User: The target is a polymerase nucleotidyl transferase domain-containing protein from Burkholderiales.

Target sequence: MNEAQLTEVFGSAGRFRVLRALFAEPGRGFGQRELATEAGTDAGSVARWLRRWASAGLVTRREQDGLPRYQATMDPSLAPLVALMQQDSVLVRTLRESLRSVKGVQVAFVFGSVARGQAGVGSDVDVMVFGSMSELKTNVALKPAGRVLGREIHATATTISAFLDQLRSGESFAQDIVRGPRIPLIGDFDAEVISGAGRSA

Starting minibinder: DDDDDENDSEEVKEFKRRWRARGKRYADILTDEKREEIKRLRRIGVRVISDFAKEFPGSEEGERIIKQIIQFFLQLLLQVIFQSN

Predicted starting complex, target first:
Amino acid sequence: MNEAQLTEVFGSAGRFRVLRALFAEPGRGFGQRELATEAGTDAGSVARWLRRWASAGLVTRREQDGLPRYQATMDPSLAPLVALMQQDSVLVRTLRESLRSVKGVQVAFVFGSVARGQAGVGSDVDVMVFGSMSELKTNVALKPAGRVLGREIHATATTISAFLDQLRSGESFAQDIVRGPRIPLIGDFDAEVISGAGRSA
Amino acid sequence: DDDDDENDSEEVKEFKRRWRARGKRYADILTDEKREEIKRLRRIGVRVISDFAKEFPGSEEGERIIKQIIQFFLQLLLQVIFQSN
């Protein structure tokens, strides 16, 4: 993401809320009035923002039945923004609630195609979990969430020390996790996995 | 390279502290290109968090969003650190 894009996303509460609506559903086209309602702000401000965001590459505009429709730009460089904007979603709230019942979870997040904004409706949801919990018990605990969401949930469990060993040895999976977008569920990956592990090199 | 500023908000102080710690931890694997990108992202992050904190002083929504912004920038930092050369 370039500086103009980052400045727009975090430029005001109203702008953040409109972009959150767009990037939480990246395949959906929105009307200008619909977005103004979502942000709780006037249509004039939204119209100005949408023009700037089209120029900044955050939003694409198309005509549908003579009316302009706006959607999140489908560009892999914006995957971190898609992941950010899903943190208040029904998906995330449902997964967090299920994981709170699993003892030993220190850190958890969604990764893979969902976190990249590349998942279709009903796509499987990949969850990474760090701690002392059983992978089998974690997947069992997530079954009710999968039923509520209408999606298969796949948890991969590891310890912080095992993950850091994989990252240090250059294993592609660990590198992909660190380089890729993550939708936080429990804890803080940076503070507790990357920084809190001590010197494992 | 920014010094700690006593006028910084608590959110900006937390961001600068975590950012500095990551740069120090991985200093040995940073190229000059990565160092320049990290400096650029830090400058943007400090400005964005500072300006946003002024808009939502003391609100629960604002505090939650600012934590999300900090995590977002730290995720970008890790992507730069670990990207292929």

All structures and rankings here come from computation, with no affinity measured.

Round 1 changes the binder's F to L at position 52 and S to F at position 84. F52, in helix 2, rests against target F10 and A13, while loop residue S84 grazes target R179. What happens?

Model: The variant ranks lower than the start. F84 leans on R179, but L52 only brushes F10 and loses A13. Leucine probably fills less of this hydrophobic surface than an aromatic ring does.

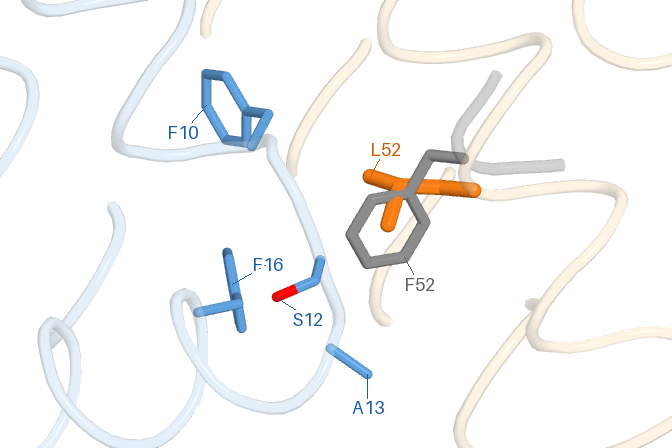
F to L at position 52 near target F10, A13 and F16, with old side chains gray, new ones orange and target residues blue. Throughout, dashed lines are the polar contacts of just the one model drawn; a bond that most other predictions lack is treated as absent in the text.

User: Round 2 makes two substitutions in helix 3: F to L at position 73 and F to K at position 82. F73 touches target F10, and F82 lies against target L167 and V178.

Model: Computed binding goes down sharply. Neither new residue keeps a steady contact, the binder repositions, and its R18 loses salt bridges to target D188 and D190. Charged lysine likely suits the nonpolar L167 and V178 poorly, though the lost ring at 73 may matter too.

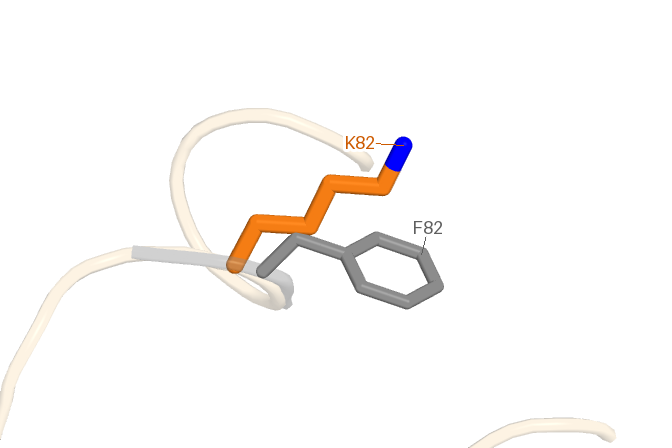
F to K at position 82, with the old binder overlaid on the new placement.

User: Round 3 has R to V at position 18, F to N at position 52 and Q to E at position 83. R18, in helix 1, pairs with target D188 and D190. F52 covers target F10 and A13, and loop residue Q83 skims target R179.

Model: This is expected to be a much weaker binder. V18 hardly reaches D190, N52 only grazes F10 and G11, and E83 stays marginal. Losing both charge pairing and aromatic packing plausibly explains the drop.

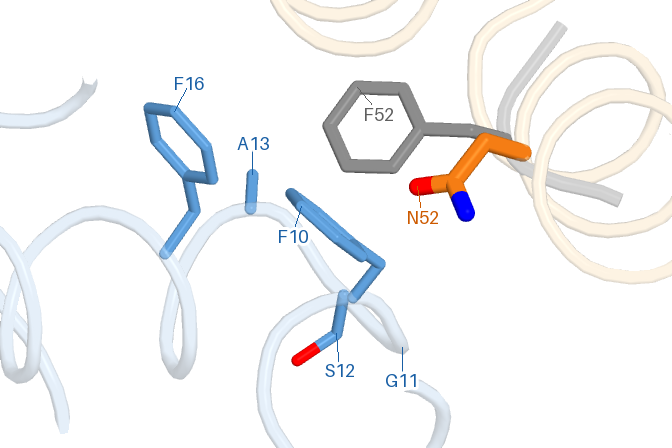
F to N at position 52 beside target F10, G11 and A13.

User: What about round 4, with F to H at position 52 and F to W at position 82? The old rings meet target F10 and A13, and target L167 and V178, respectively.

Model: It ranks lower. W82 retains both partners and adds target R179, including a backbone hydrogen bond, but H52 scarcely meets F10. Binder R25 and Y26 also let go of target I194. The smaller, more polar histidine may cost more than tryptophan adds.

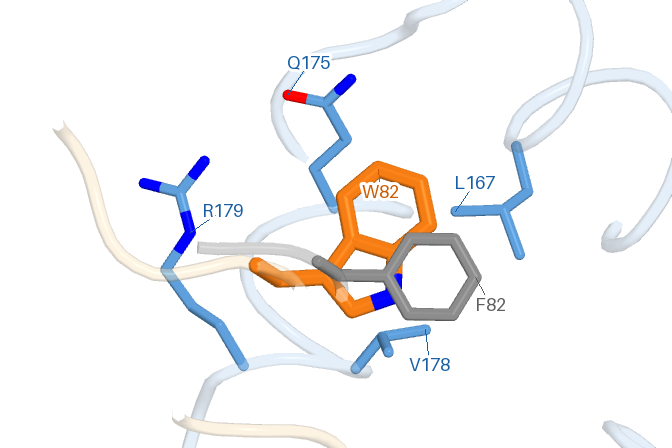
F to W at position 82 among target L167, V178 and R179.

User: Round 5 tries R to L at position 40, F to Y at position 52 and Q to M at position 68. R40, in helix 2, lightly touches target M1 and E3. F52 contacts target F10 and A13, and Q68, in helix 3, contacts target Q87.

Model: Computed binding goes down. L40 only brushes E3, and M68 adds target L84. Y52 holds F10 but loses A13, while binder E55 leaves target S12. The added hydroxyl may fit poorly, although its effect isn't isolated.

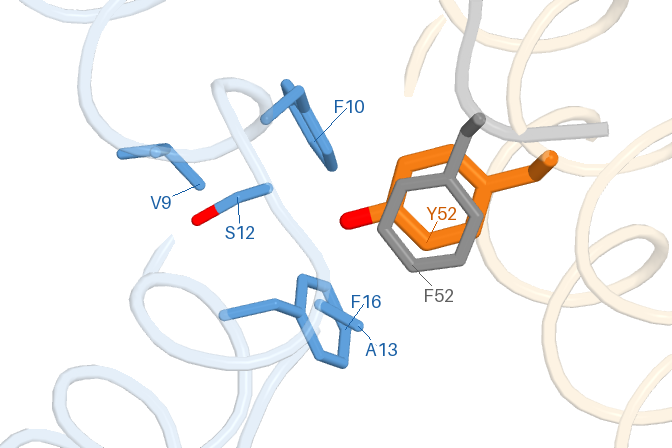
F to Y at position 52 near target F10, S12 and A13.

User: Round 6 stays in helix 3: Q to M at position 68, F to S at position 72 and L to Y at position 78. On the target, Q68 touches Q87, F72 nestles among M1, L6, F10, P80 and L84, and L78 meets V178, F189 and I194.

Model: The design ranks far lower, and the prediction cannot place it reliably, so its contacts are unknown. Serine would presumably leave the hydrophobic pocket around F72 empty, and tyrosine might crowd position 78.

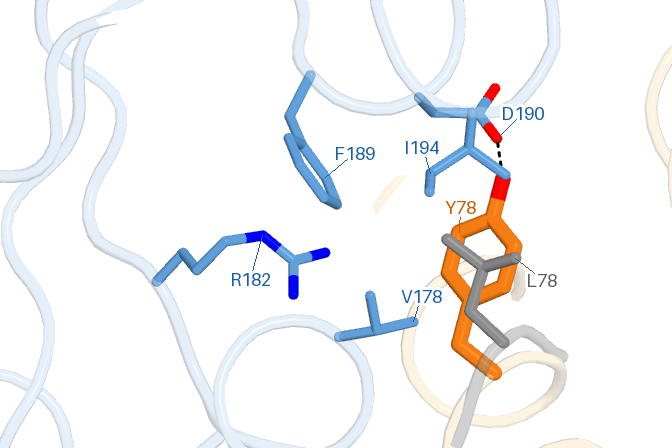
L to Y at position 78 near target V178, F189 and I194.

User: Round 7 brings Q to V at position 68, F to L at position 72 and Q to R at position 75. Q68 adjoins target Q87, F72 fills that pocket, and Q75, also in helix 3, lies along target P181 and R182.

Model: A much weaker binder is expected, again without a trustworthy arrangement. Leucine may underfill the pocket, and arginine would bring a positive charge close to R182.

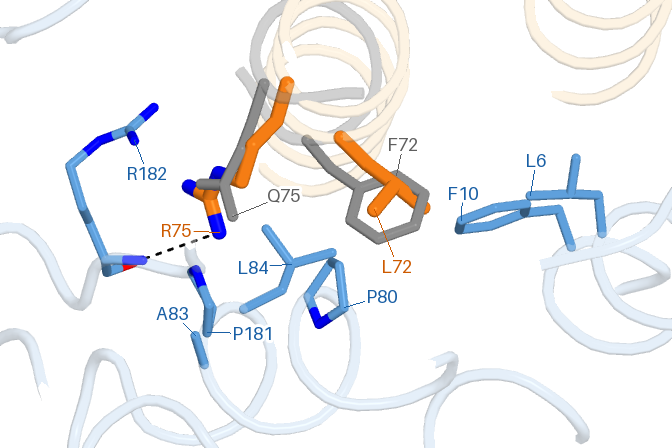
F to L at position 72 and Q to R at position 75, with target F10, P80, L84 and R182.

User: Round 8 pairs R to N at position 25 with V to A at position 48. R25, in helix 1, hydrogen-bonds to the backbone of target I194 and G198. V48, in helix 2, touches target F10.

Model: Computed binding goes up, and both substitutions carry forward in the new running best. N25 rests against G198 without those hydrogen bonds, and A48 still meets F10. The contacts don't explain the gain. Alanine favors helices and may let this one settle closer, but either substitution could be responsible.

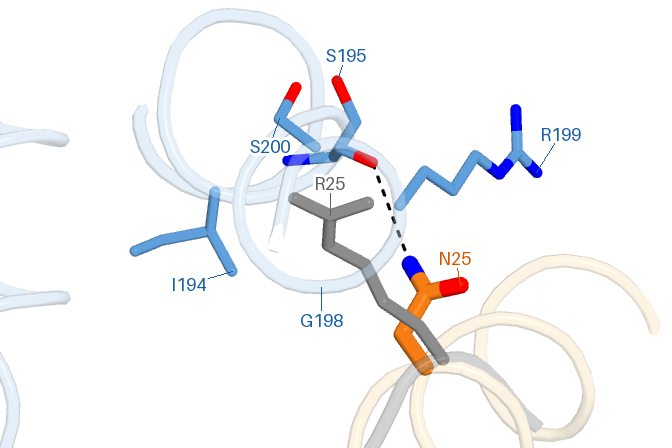
R to N at position 25 near target I194 and G198.

User: Round 9 applies A to L at position 48, E to D at position 55 and L to F at position 76. A48 touches target F10. E55, in helix 2, contacts target A13 and hydrogen-bonds to its backbone, and L76, in helix 3, meets target P80.

Model: This ranks far below the running best. L48 adds target L6 and F76 adds target M1, but the shorter D55 loses A13 and only skims G11. Binder R22 also loses its hydrogen bond to the backbone of target D190. The extra bulk may disturb how the helices sit.

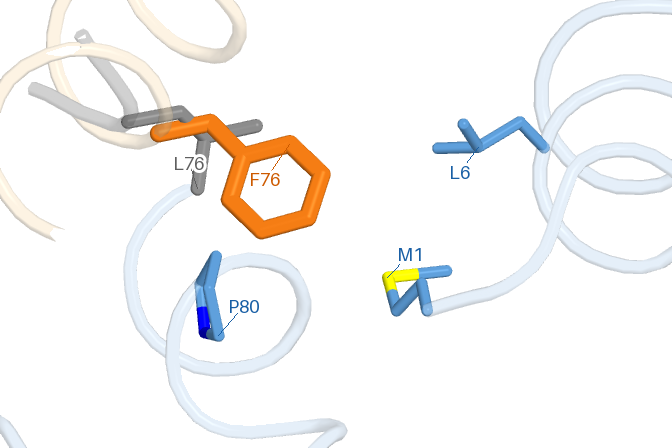
L to F at position 76 beside target M1, L6 and P80.

User: In round 10 it is N to D at position 25, A to R at position 48 and L to D at position 76. The old residues touch target G198, F10 and P80, respectively.

Model: Computed binding goes down steeply, and no dependable model of the complex emerges. Charges against nonpolar F10 and P80 are a likely cause, since burying them means shedding water without gaining a partner.

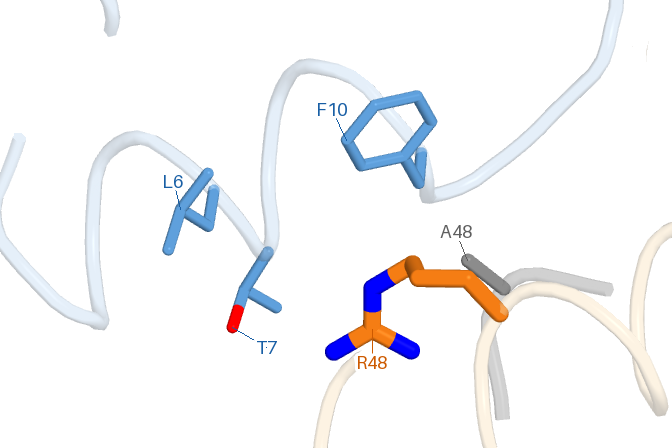
A to R at position 48 near target L6, T7 and F10, overlaid on the earlier design's placement.

User: Round 11 uses A to W at position 48, L to V at position 78 and Q to V at position 79. A48 meets target F10, and L78 meets target F189 and I194. Q79, in helix 3, lies against target R179 and hydrogen-bonds to its backbone.

Model: The expectation is a far weaker binder. W48 reaches target V9 as well as F10, but V78 trades its hydrophobic partners for R179, and V79 only brushes P80. Valine seems too short at 78, and its side chain cannot replace the hydrogen bond at 79.

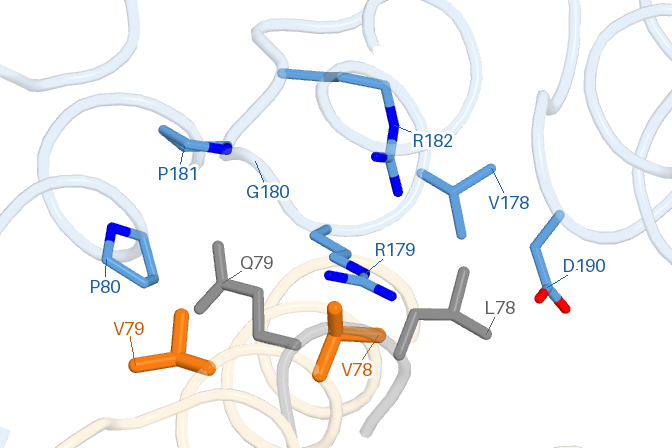
L to V at position 78 and Q to V at position 79, near target P80, V178 and R179.

User: Round 12 alters helix 3 with R to N at position 64, Q to Y at position 71 and F to M at position 72. R64 pairs with target D88, near the like-charged target R20. Q71 grazes target Q87, P184, G187 and D188, and F72 occupies its pocket.

Model: It ranks much lower. Y71 settles against P184 and D188, but N64 has no lasting contact, and M72 keeps target F10, P80 and L84 while losing M1 and L6. The missing salt bridge and less complete pocket filling probably outweigh tyrosine's contacts.

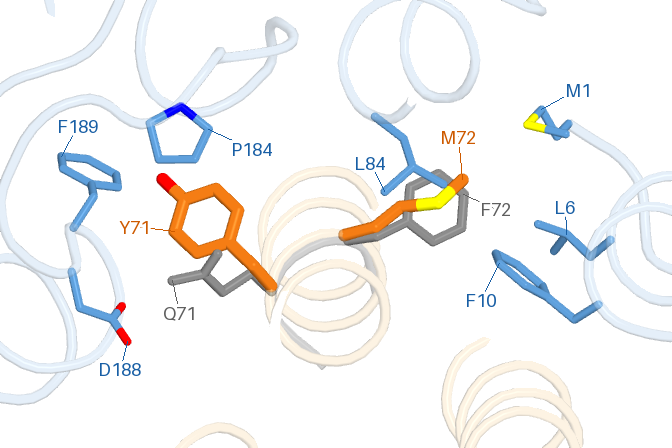
F to M at position 72 and Q to Y at position 71, with target L6, F10, L84 and P184.

User: Round 13 combines I to F at position 69 and L to R at position 74, both in helix 3. I69 touches target F10, and L74 touches target D190.

Model: Computed binding goes down a long way. F69 adds target F16 and L84, and R74 forms a salt bridge with target D188. However, binder R18 loses both its salt bridges, and R22 its hydrogen bond to the D190 backbone. R74 may compete with helix 1 for this acidic patch.

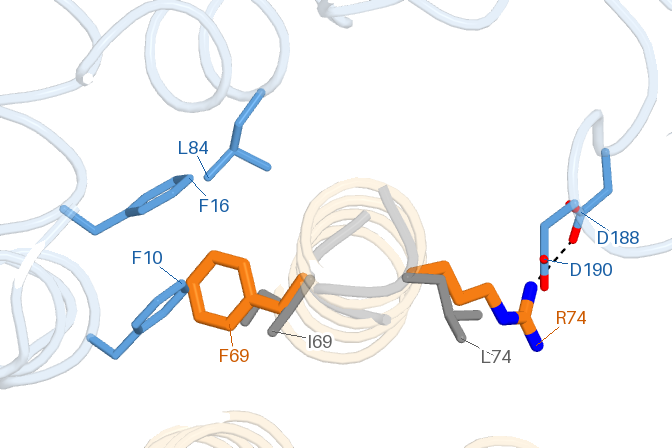
I to F at position 69 and L to R at position 74, with target F10, F16, D188 and D190.

User: Round 14 has R to Y at position 40, F to Y at position 72 and Q to E at position 75. R40 now forms a salt bridge with target E3, and F72 sits in its pocket. Q75 touches target P181 and hydrogen-bonds to the backbone of target R182.

Model: The variant ranks far lower. E75 gains a salt bridge with R182, but Y40 only grazes target M1. Y72 hydrogen-bonds to the backbone of target P80 and contacts A83, L84 and Q87, abandoning M1, L6 and F10. Its hydroxyl may draw the ring away from those hydrophobic partners.

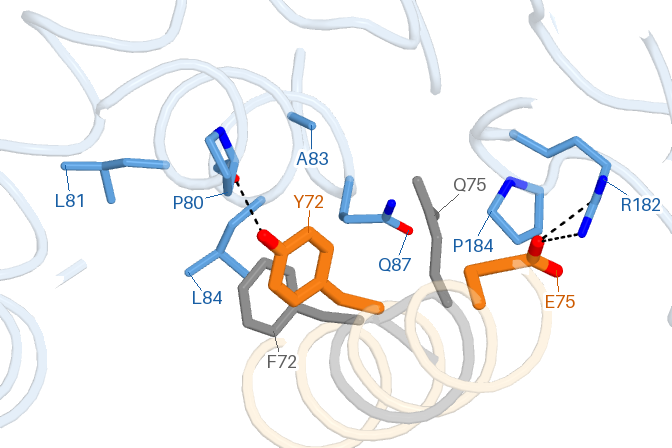
F to Y at position 72 and Q to E at position 75, with target P80, L84, Q87 and R182.

User: Round 15 changes loop residues: F to M at position 56, Q to S at position 83 and S to P at position 84. F56 rests on target A13, while Q83 and S84 skim target R179.

Model: This is expected to be a stronger binder, so all three carry forward. M56 lightly touches target A13 and R17, and S83 and P84 still only skim R179. These contacts offer no clear explanation, though proline might stiffen the binder's tail.

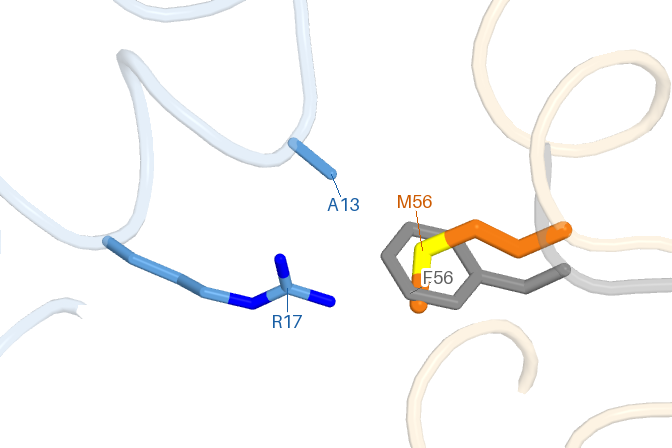
F to M at position 56 near target A13 and R17.

User: Which design is best overall, and what does this target want?

Model: The best is the round 15 design, which ranks higher than the start and has a confidently predicted interface. It carries N25, A48, M56, S83 and P84.

Final sequence: DDDDDENDSEEVKEFKRRWRARGKNYADILTDEKREEIKRLRRIGVRAISDFAKEMPGSEEGERIIKQIIQFFLQLLLQVIFSPN

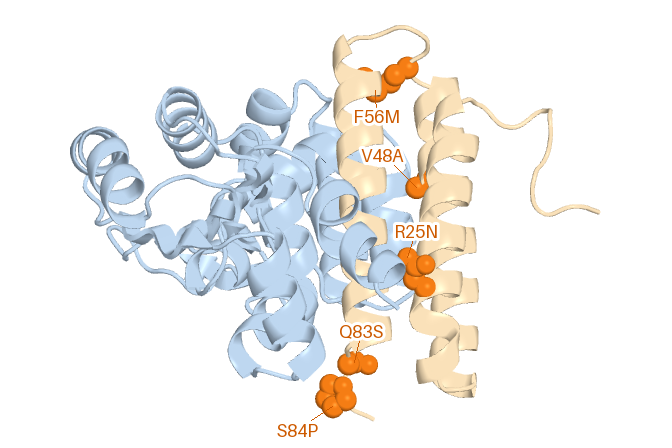
The whole final complex, with the target pale blue, the binder pale orange and side chains that differ from the start as orange spheres.

Every round changes several residues, so lessons about single positions are inferences. The predictions favor a hydrophobic core around target F10, made of binder F52, I69, F72 and F73, with a small residue at 48. Phenylalanine looks especially suitable at 52 and 72, where every variant with a replacement ranks lower. A second nonpolar patch takes binder L78 against target F189 and I194, and binder F82 against target L167 and V178.

Around these, the predictions favor binder R18 and R22 at target D188 and D190, and binder R64 at target D88. Binder E55, Q75 and Q79 supply side chains that hydrogen-bond to the target's backbone.

They disfavor charges on the hydrophobic patches, bulk at 48, and new contacts that displace the arginines of helix 1. Peripheral binder positions 25, 56, 83 and 84 appear to offer the most room for change.